Editing a minibinder against a calcineurin-like phosphoesterase

Our target is a calcineurin-like phosphoesterase domain-containing protein from Phycisphaerales.

Here is its sequence: MTRFYRRQGSILAKIGLLSDAHGRGRITATAAELLVQEGARRLIYLGDVGSPEVIDALLVEHPDKPGQTIPVNLVFGNVDWDVADLTRYAKELGIQVDHPVGRMEFDDGSAMVYFHGDQSSAFDGPLHEQVRYLCHGHTHMVKDDRVGKTRIINPGALHRASSYTVALLDTQTDQLTFFPIDKSC

And here is the 69-residue binder we start from: MTEAEAEDLLARAVAKMRAGENINDINDFFDREADRILAAAGIVGEEAERQFLAVEKRYHRLSYEEWKQ

Predicted starting complex, target first:
Amino acid sequence: MTRFYRRQGSILAKIGLLSDAHGRGRITATAAELLVQEGARRLIYLGDVGSPEVIDALLVEHPDKPGQTIPVNLVFGNVDWDVADLTRYAKELGIQVDHPVGRMEFDDGSAMVYFHGDQSSAFDGPLHEQVRYLCHGHTHMVKDDRVGKTRIINPGALHRASSYTVALLDTQTDQLTFFPIDKSC
Amino acid sequence: MTEAEAEDLLARAVAKMRAGENINDINDFFDREADRILAAAGIVGEEAERQFLAVEKRYHRLSYEEWKQ
Repeated sequence: MTRFYRRQGSILAKIGLLSDAHGRGRITATAAELLVQEGARRLIYLGDVGSPEVIDALLVEHPDKPGQTIPVNLVFGNVDWDVADLTRYAKELGIQVDHPVGRMEFDDGSAMVYFHGDQSSAFDGPLHEQVRYLCHGHTHMVKDDRVGKTRIINPGALHRASSYTVALLDTQTDQLTFFPIDKSC
Repeated sequence: MTEAEAEDLLARAVAKMRAGENINDINDFFDREADRILAAAGIVGEEAERQFLAVEKRYHRLSYEEWKQ
């Protein structure tokens, strides 16, 4: 029995992680395009969007499926002042808004939980559950830590950081790669 | 920063938006001026970041309202 049906995190599990662009659409577009070029087939944006230009920047054409864009999951952060309007805007573009907390389940029963991270209490539940991945932003600092069975990942930020970064996670191999993004973009 | 300083910064940013300046240049202007104002007041560390984010949230609201036009 062969499944061509794609589920999140299955055999297709290169996920691009971005965060904290604070309205900087141009650098976000560069970063999103890089992640797709490096193999991401889903993008997750971890909050502090700031402007519609950042939302627009997350729409990258699928390299193998003309006319289709890479699926995007989005949460908002503490500087996103009008979640209702930004949600409506993102949904009209086909972006999945998982605010305030998103969750993906993989074929093996493991899970990824993602949120912005501005409230420390949001970490407690996923850590007690021992989810496979916990992805967040907010601090503008890259992170790849483990607590119990949970891998805690922050891709870094595209604004107000010593180096602008995004991350590519391969959920089949557990490989995590950080890519610096040129601040001049 | 004082409320008067924040209002002046935001008004200058909005003026640049209405003058048609490049949004990336205006973002850079906002970042530099907010940081300069906080530094001049001797505000550092976590408090500087808190105040920066508070005025930045107002900046994004105003930018969004101008964009909708």

Every structure and binding outcome that follows is a model's prediction, and none is measured by experiment.

Our first mutant makes Phe52→Tyr and Glu56→Asp in the binder's third helix. By the model's reckoning, it binds far more weakly than the starting design, our reference for now. In the reference, Phe52 rests against target Arg160, and Glu56 hydrogen-bonds to target His22. The mutant cannot be placed reliably. Perhaps aspartate is too short to reach the histidine, though tyrosine's added hydroxyl could also interfere.

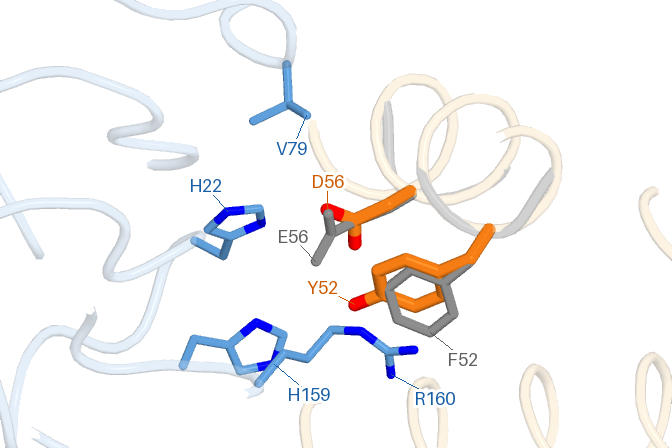
Phe52→Tyr and Glu56→Asp are overlaid on the reference pose, with old side chains gray, new ones orange, and target His22, Val79, His159 and Arg160 blue. Here and below, any dashes link polar atoms that lie close in one sampled model; a bond that most other predictions lack is treated as absent in the text.

Next we try Asp35→Glu in the second helix with Lys57→Ala in the third, and predicted binding drops. Glutamate keeps the salt bridge that Asp35 makes to target Arg160, but alanine gives up lysine's contacts with target Val79 and Trp81. Binder Asp31 also loses its hydrogen bond to target His159. Either loss could account for the result.

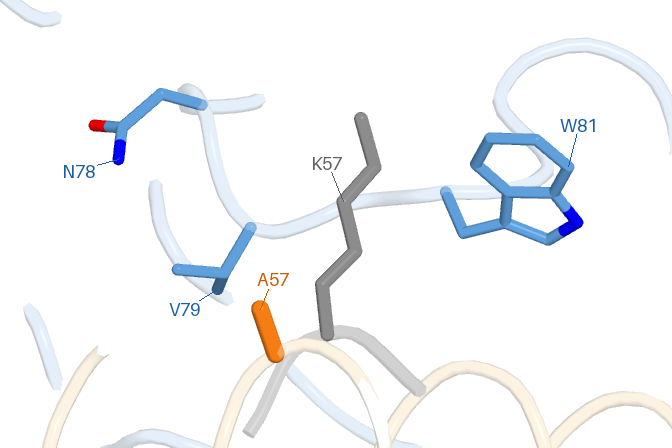
Lys57→Ala is shown beside target Asn78, Val79 and Trp81.

For Asp31→Leu with Arg61→Ile, the computed verdict is a less stable complex. Isoleucine touches target Trp81, as arginine does. Leucine still lies against target Arg24 and His159, but cannot supply aspartate's salt bridge to the former or hydrogen bond to the latter. That seems the likelier cost, and new polar contacts with target Gly25 and Arg26 do not make up for it.

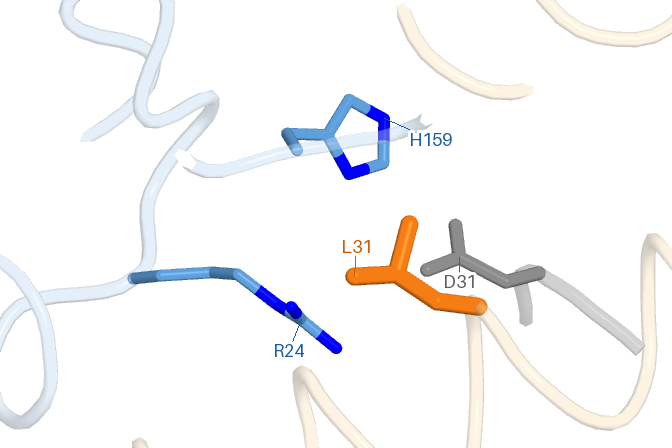
Asp31→Leu appears with target Arg24 and His159.

In this binder, Glu5→Asp together with Phe52→Leu boosts predicted binding. Position 5, in the first helix, has no lasting target contact either way, and leucine takes over phenylalanine's place against target Arg160. That arginine swaps its salt bridge with binder Glu49 for one with Asp31, while binder Asn27 gains a backbone hydrogen bond to target Arg24. The smaller leucine may permit this rearrangement, although we cannot separate the edits. Both go into our new reference.

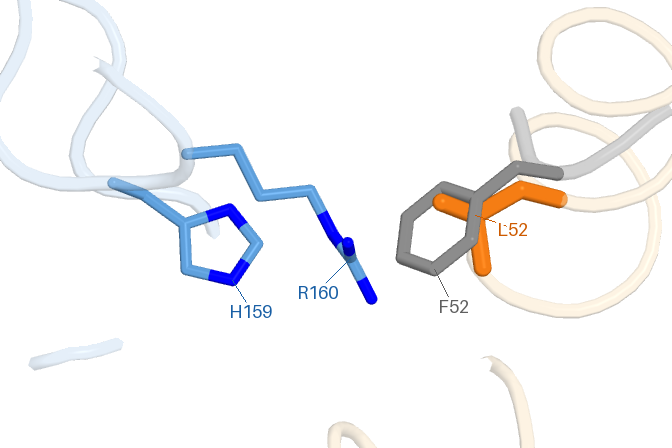
Phe52→Leu is drawn with target His159 and Arg160.

With Phe30→Leu and Glu56→Arg, the complex is predicted to form far less readily. Binder Phe30, in the second helix, has no regular partner on the target, whereas Glu56 hydrogen-bonds to target His22. We get no dependable structure to inspect. Reversing a charge against this arginine-rich surface is a plausible problem, but Phe30 might also support the binder's own fold.

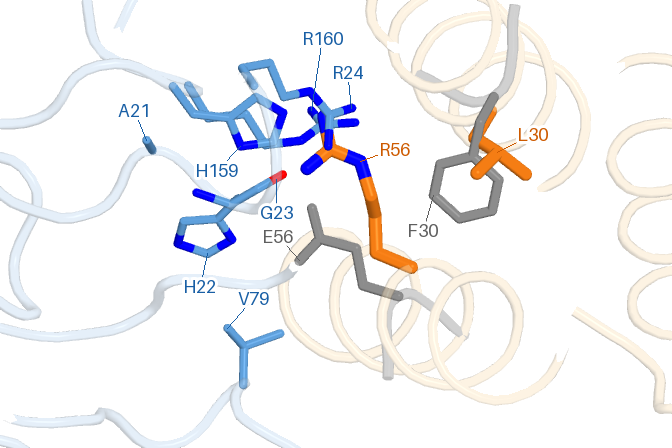
Phe30→Leu and Glu56→Arg are overlaid on the reference pose, with target His22, Arg24, Val79 and Arg160.

If you make Lys57→Arg and Ser63→Ala, both in the third helix, modelled binding goes up. Arginine does what lysine does in the reference, hydrogen-bonding to the backbone of target Asn78 and leaning on target Val79. Neither residue at position 63 holds a target contact. So the contacts do not explain the gain, though alanine's preference for helices might contribute. This mutant becomes the reference.

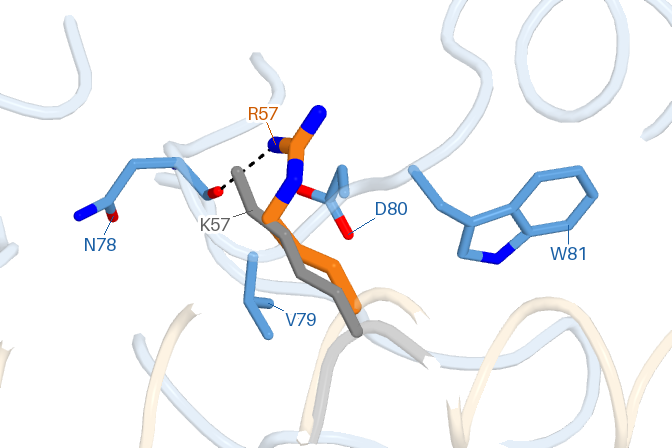
Lys57→Arg is shown against target Asn78, Val79, Asp80 and Trp81.

Now take Arg57→His with His60→Tyr, which the model reckons a far weaker binder than the reference. Arg57 and His60 both hydrogen-bond to the target's backbone, at Asn78 and Gly50 respectively, and the mutant finds no convincing way to dock. Such bonds demand particular distances and angles, so histidine may be too short at 57, or tyrosine too long at 60.

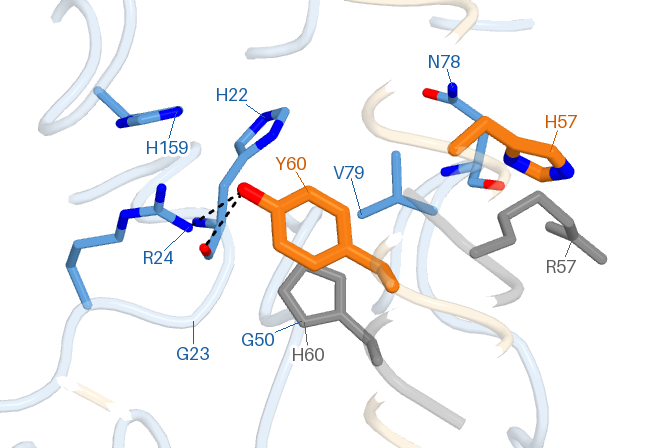
Arg57→His and His60→Tyr appear with target His22, Gly50, Asn78 and Val79.

We try Asn24→Ser with Glu56→Ile, and binding falls steeply, according to the model. In the reference, binder Asn24 touches target Arg26, while Glu56 hydrogen-bonds to target His22 and lies against Val79. The mutant's placement is uncertain. Isoleucine's side chain cannot hydrogen-bond, which fits a need for glutamate here, although the serine may share the blame.

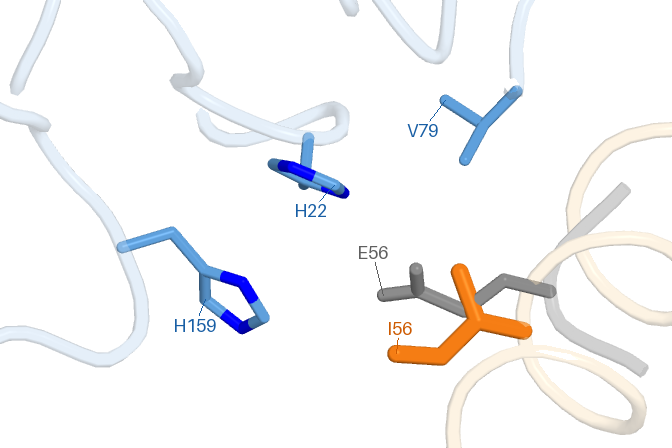
Glu56→Ile is drawn beside target His22, Val79 and His159.

For Asn22→Asp with Asp28→Pro, the prediction is a more stable complex. Binder Asn22, in a loop, only grazes target Arg26, but aspartate adds a negative charge to nearly the same shape and forms a salt bridge. Position 28, in the second helix, has no persistent target contact in either the reference or the mutant. Binder Arg57 also gains contact with target Trp81. The salt bridge is the simplest explanation, and we carry both edits forward in the reference.

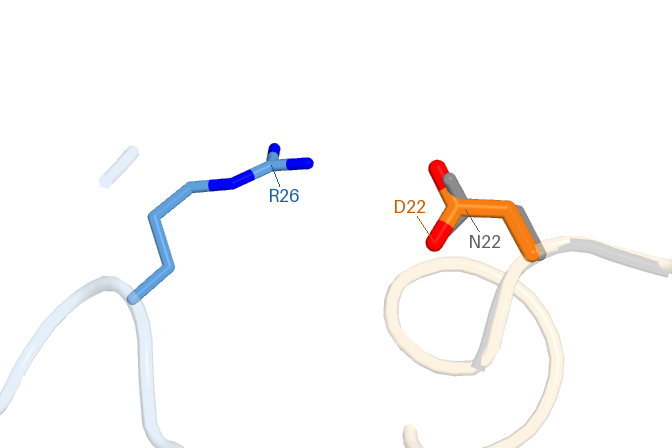
Asn22→Asp is shown with target Arg26.

Combining Arg57→Leu and Arg61→Trp greatly reduces predicted binding. Tryptophan keeps position 61 against target Trp81. Leucine still meets target Val79, but loses arginine's contact with Trp81 and its hydrogen bond to the Asn78 backbone. Contacts shift elsewhere too, with binder Asp31 letting go of its hydrogen bond to target His159. Apparently, greasier side chains are not enough for a patch that also offers polar backbone groups.

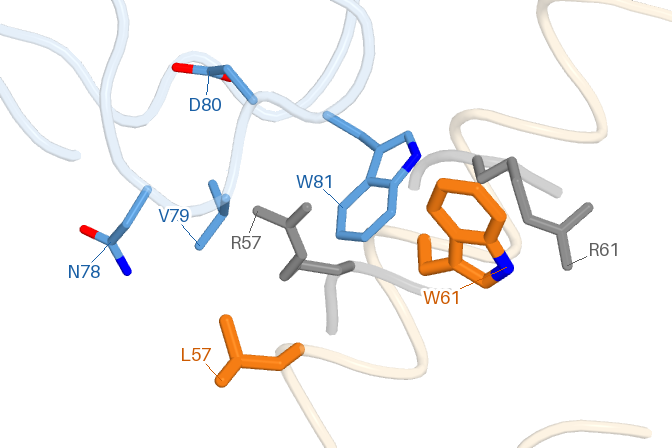
Arg57→Leu and Arg61→Trp appear beside target Asn78, Val79, Asp80 and Trp81.

After Glu56→Ile and His60→Arg, the complex is expected to form much less readily. These edits replace the side chains that hydrogen-bond to target His22 and the backbone of target Gly50, and no trustworthy arrangement emerges. Arginine may be too long for histidine's place, but Ile56 has already appeared in a large predicted loss, so we learn little about Arg60 itself.

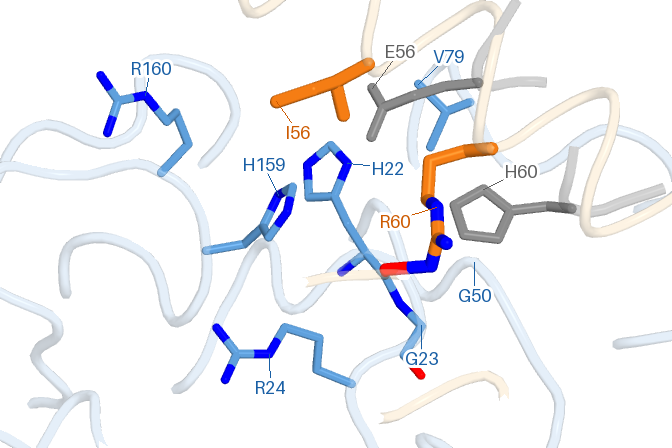
Glu56→Ile and His60→Arg are drawn with target His22, Gly50, Val79 and neighboring residues.

If you make Asp35→Pro and Arg57→Lys, computed binding goes down sharply. Proline removes a salt bridge to target Arg160, and binder Asp31 loses its own bridge to that residue. Proline may also distort the second helix. Lysine retains contact with target Val79, but not with Asn78 or Trp81. Since earlier references accommodate lysine, the proline is the stronger suspect.

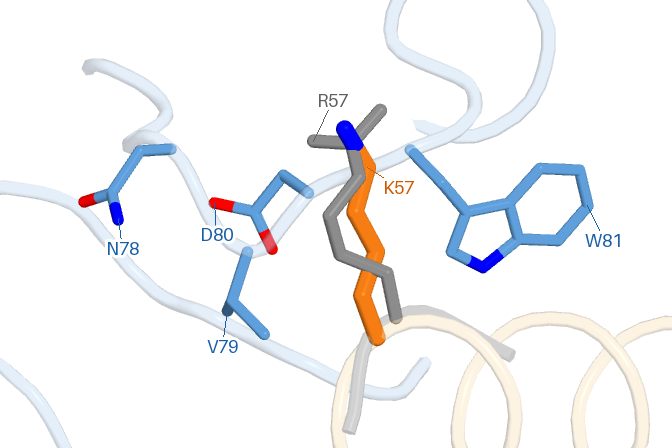
Arg57→Lys is shown with target Asn78, Val79, Asp80 and Trp81.

The mutant with Asn24→Arg and Arg61→Met is, in the model's estimate, a much weaker binder than the reference. Methionine preserves the contact with target Trp81. Binder position 24 still touches target Arg26, but now brings a positive charge beside it, and the salt bridge from binder Asp22 disappears. Repulsion between the arginines is a natural reading.

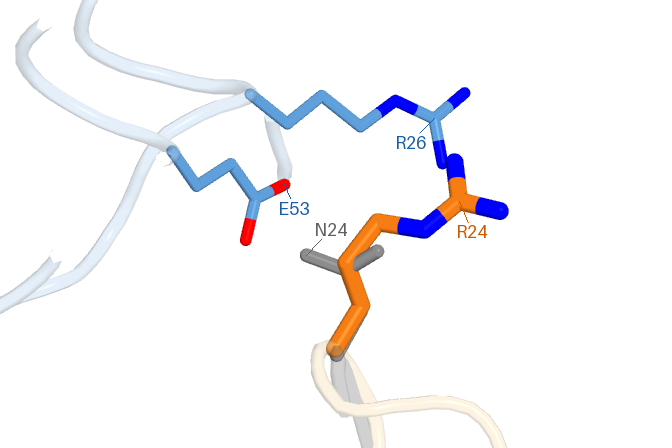
Asn24→Arg appears with target Arg26 and Glu53.

When we try Asp35→Glu with Leu53→Tyr, predicted binding drops a long way. In the third helix, Leu53 sits against target Asn78 and Val79. Tyrosine hydrogen-bonds to Asn78, keeps Val79 and reaches target His22 and Arg160. However, binder residues 31 and 35 both lose their salt bridges to Arg160, which pairs with binder Glu56 instead. The ring's new contacts may come at the expense of a better charge arrangement, though the longer acid could also disturb it.

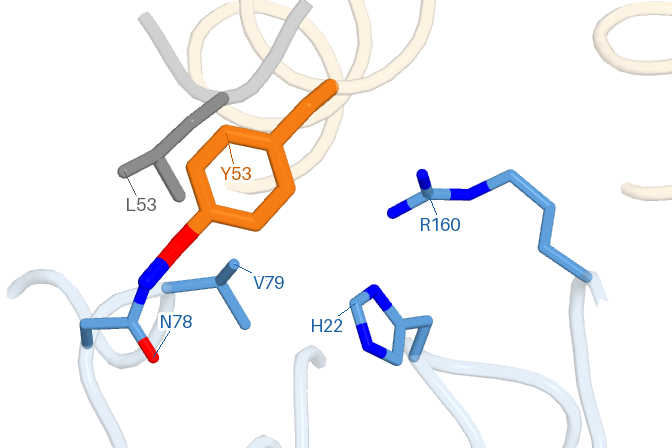
Leu53→Tyr is drawn among target His22, Asn78, Val79 and Arg160.

For Asn27→Gln with Arg57→Gln, the model's verdict is a destabilized complex. Binder Gln27 stays against target Arg24 but lacks the backbone hydrogen bond seen with asparagine. Gln57 keeps arginine's interactions with target Asn78 and Val79 but misses Trp81, and binder Leu53 slips away from Asn78. Keeping the hydrogen bond at 57 is evidently not enough to offset these changes.

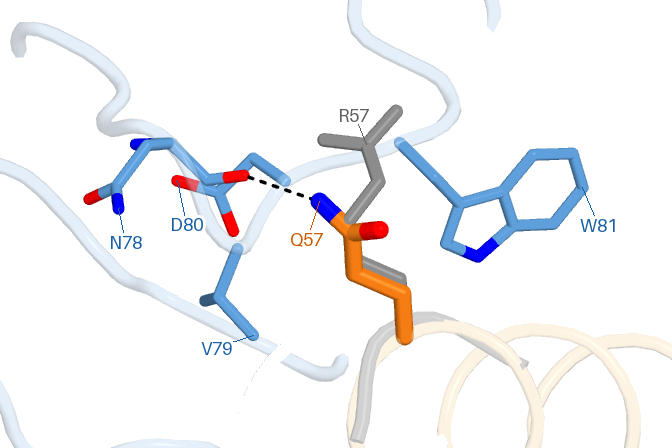
Arg57→Gln is shown beside target Asn78, Val79, Asp80 and Trp81.

Pairing His60→Tyr with Arg61→Trp severely reduces modelled binding. In the reference, His60 fits against target Gly50 and bonds to its backbone, while Arg61 rests on target Trp81. The mutant has no reliable bound position. The earlier Trp61 mutant still docks, whereas neither Tyr60 mutant does so convincingly, which suggests limited room at position 60.

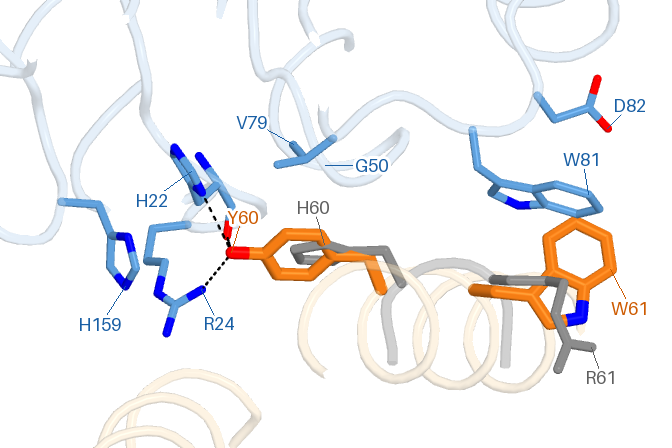
His60→Tyr and Arg61→Trp appear with target His22, Gly50, Val79 and Trp81.

With Asp31→Ala and Asp35→Glu, the complex forms far less readily in the prediction. Alanine forfeits the salt bridges to target Arg24 and Arg160, and merely brushes its former hydrogen-bond partner, His159. Glu35 hardly meets Arg160, so that bridge goes too, and binder Asn27 loses hold of target Arg24. New contacts, including a bridge from binder Asp25 to target Arg26, seem unable to replace this charged network.

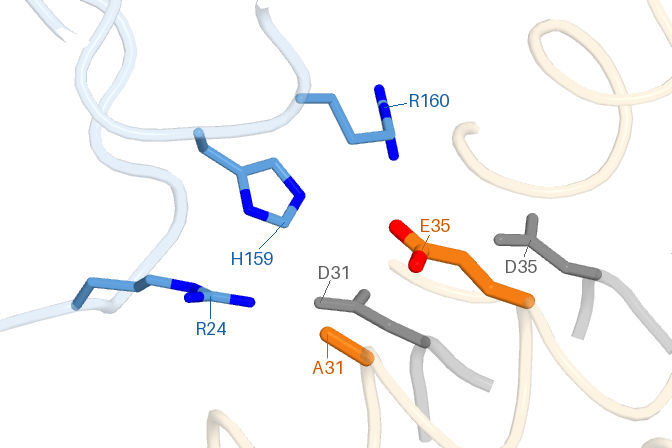
Asp31→Ala and Asp35→Glu are drawn with target Arg24, His159 and Arg160.

The best design overall is therefore the reference carrying Glu5→Asp, Asn22→Asp, Asp28→Pro, Phe52→Leu, Lys57→Arg and Ser63→Ala. It is predicted to bind far better than the starting design, and its interface is modelled with confidence.

Here is its sequence: MTEADAEDLLARAVAKMRAGEDINDINPFFDREADRILAAAGIVGEEAERQLLAVERRYHRLAYEEWKQ

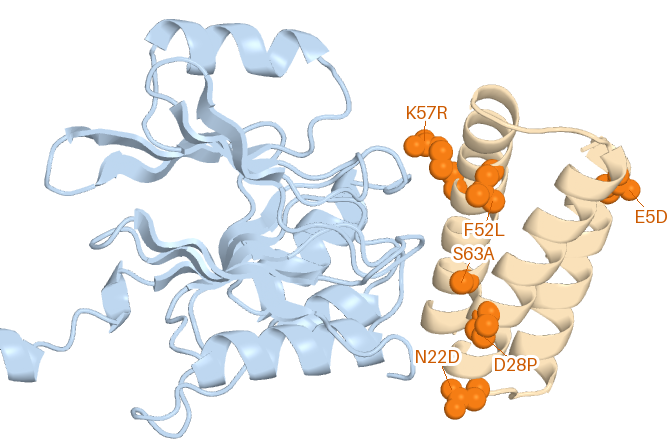
The whole final complex shows the target in pale blue and the binder in pale orange, with side chains that differ from the start as orange spheres.

So what does this target want? Because the edits come in pairs, our reading of any single position is an inference. The predictions favor acidic side chains facing the target's arginines: binder Asp22 for Arg26, Asp31 for Arg24 and Arg160, and Asp35 for Arg160. Nearby, they favor keeping the small, neutral asparagines at binder positions 24 and 27.

Along the third helix, they favor Glu56 for target His22 and His60 for the backbone of target Gly50, since every mutant that alters either loses a reliable placement. Leucine suits binder positions 52 and 53. Arginine suits 57, where it combines a hydrogen bond to the target's backbone with packing against Val79 and Trp81, and also 61, which shares Trp81. Binder Tyr64 and Trp67 cover the area around target Pro52, though no mutant tests them.

What the predictions discourage is a positive charge beside target Arg26, removing the acid at binder position 31, replacing Asp35 even with glutamate, or putting large aromatic rings at 53, 60 or 61. On this surface, they favor matched charges and hydrogen-bonding side chains of suitable length over added hydrophobic bulk.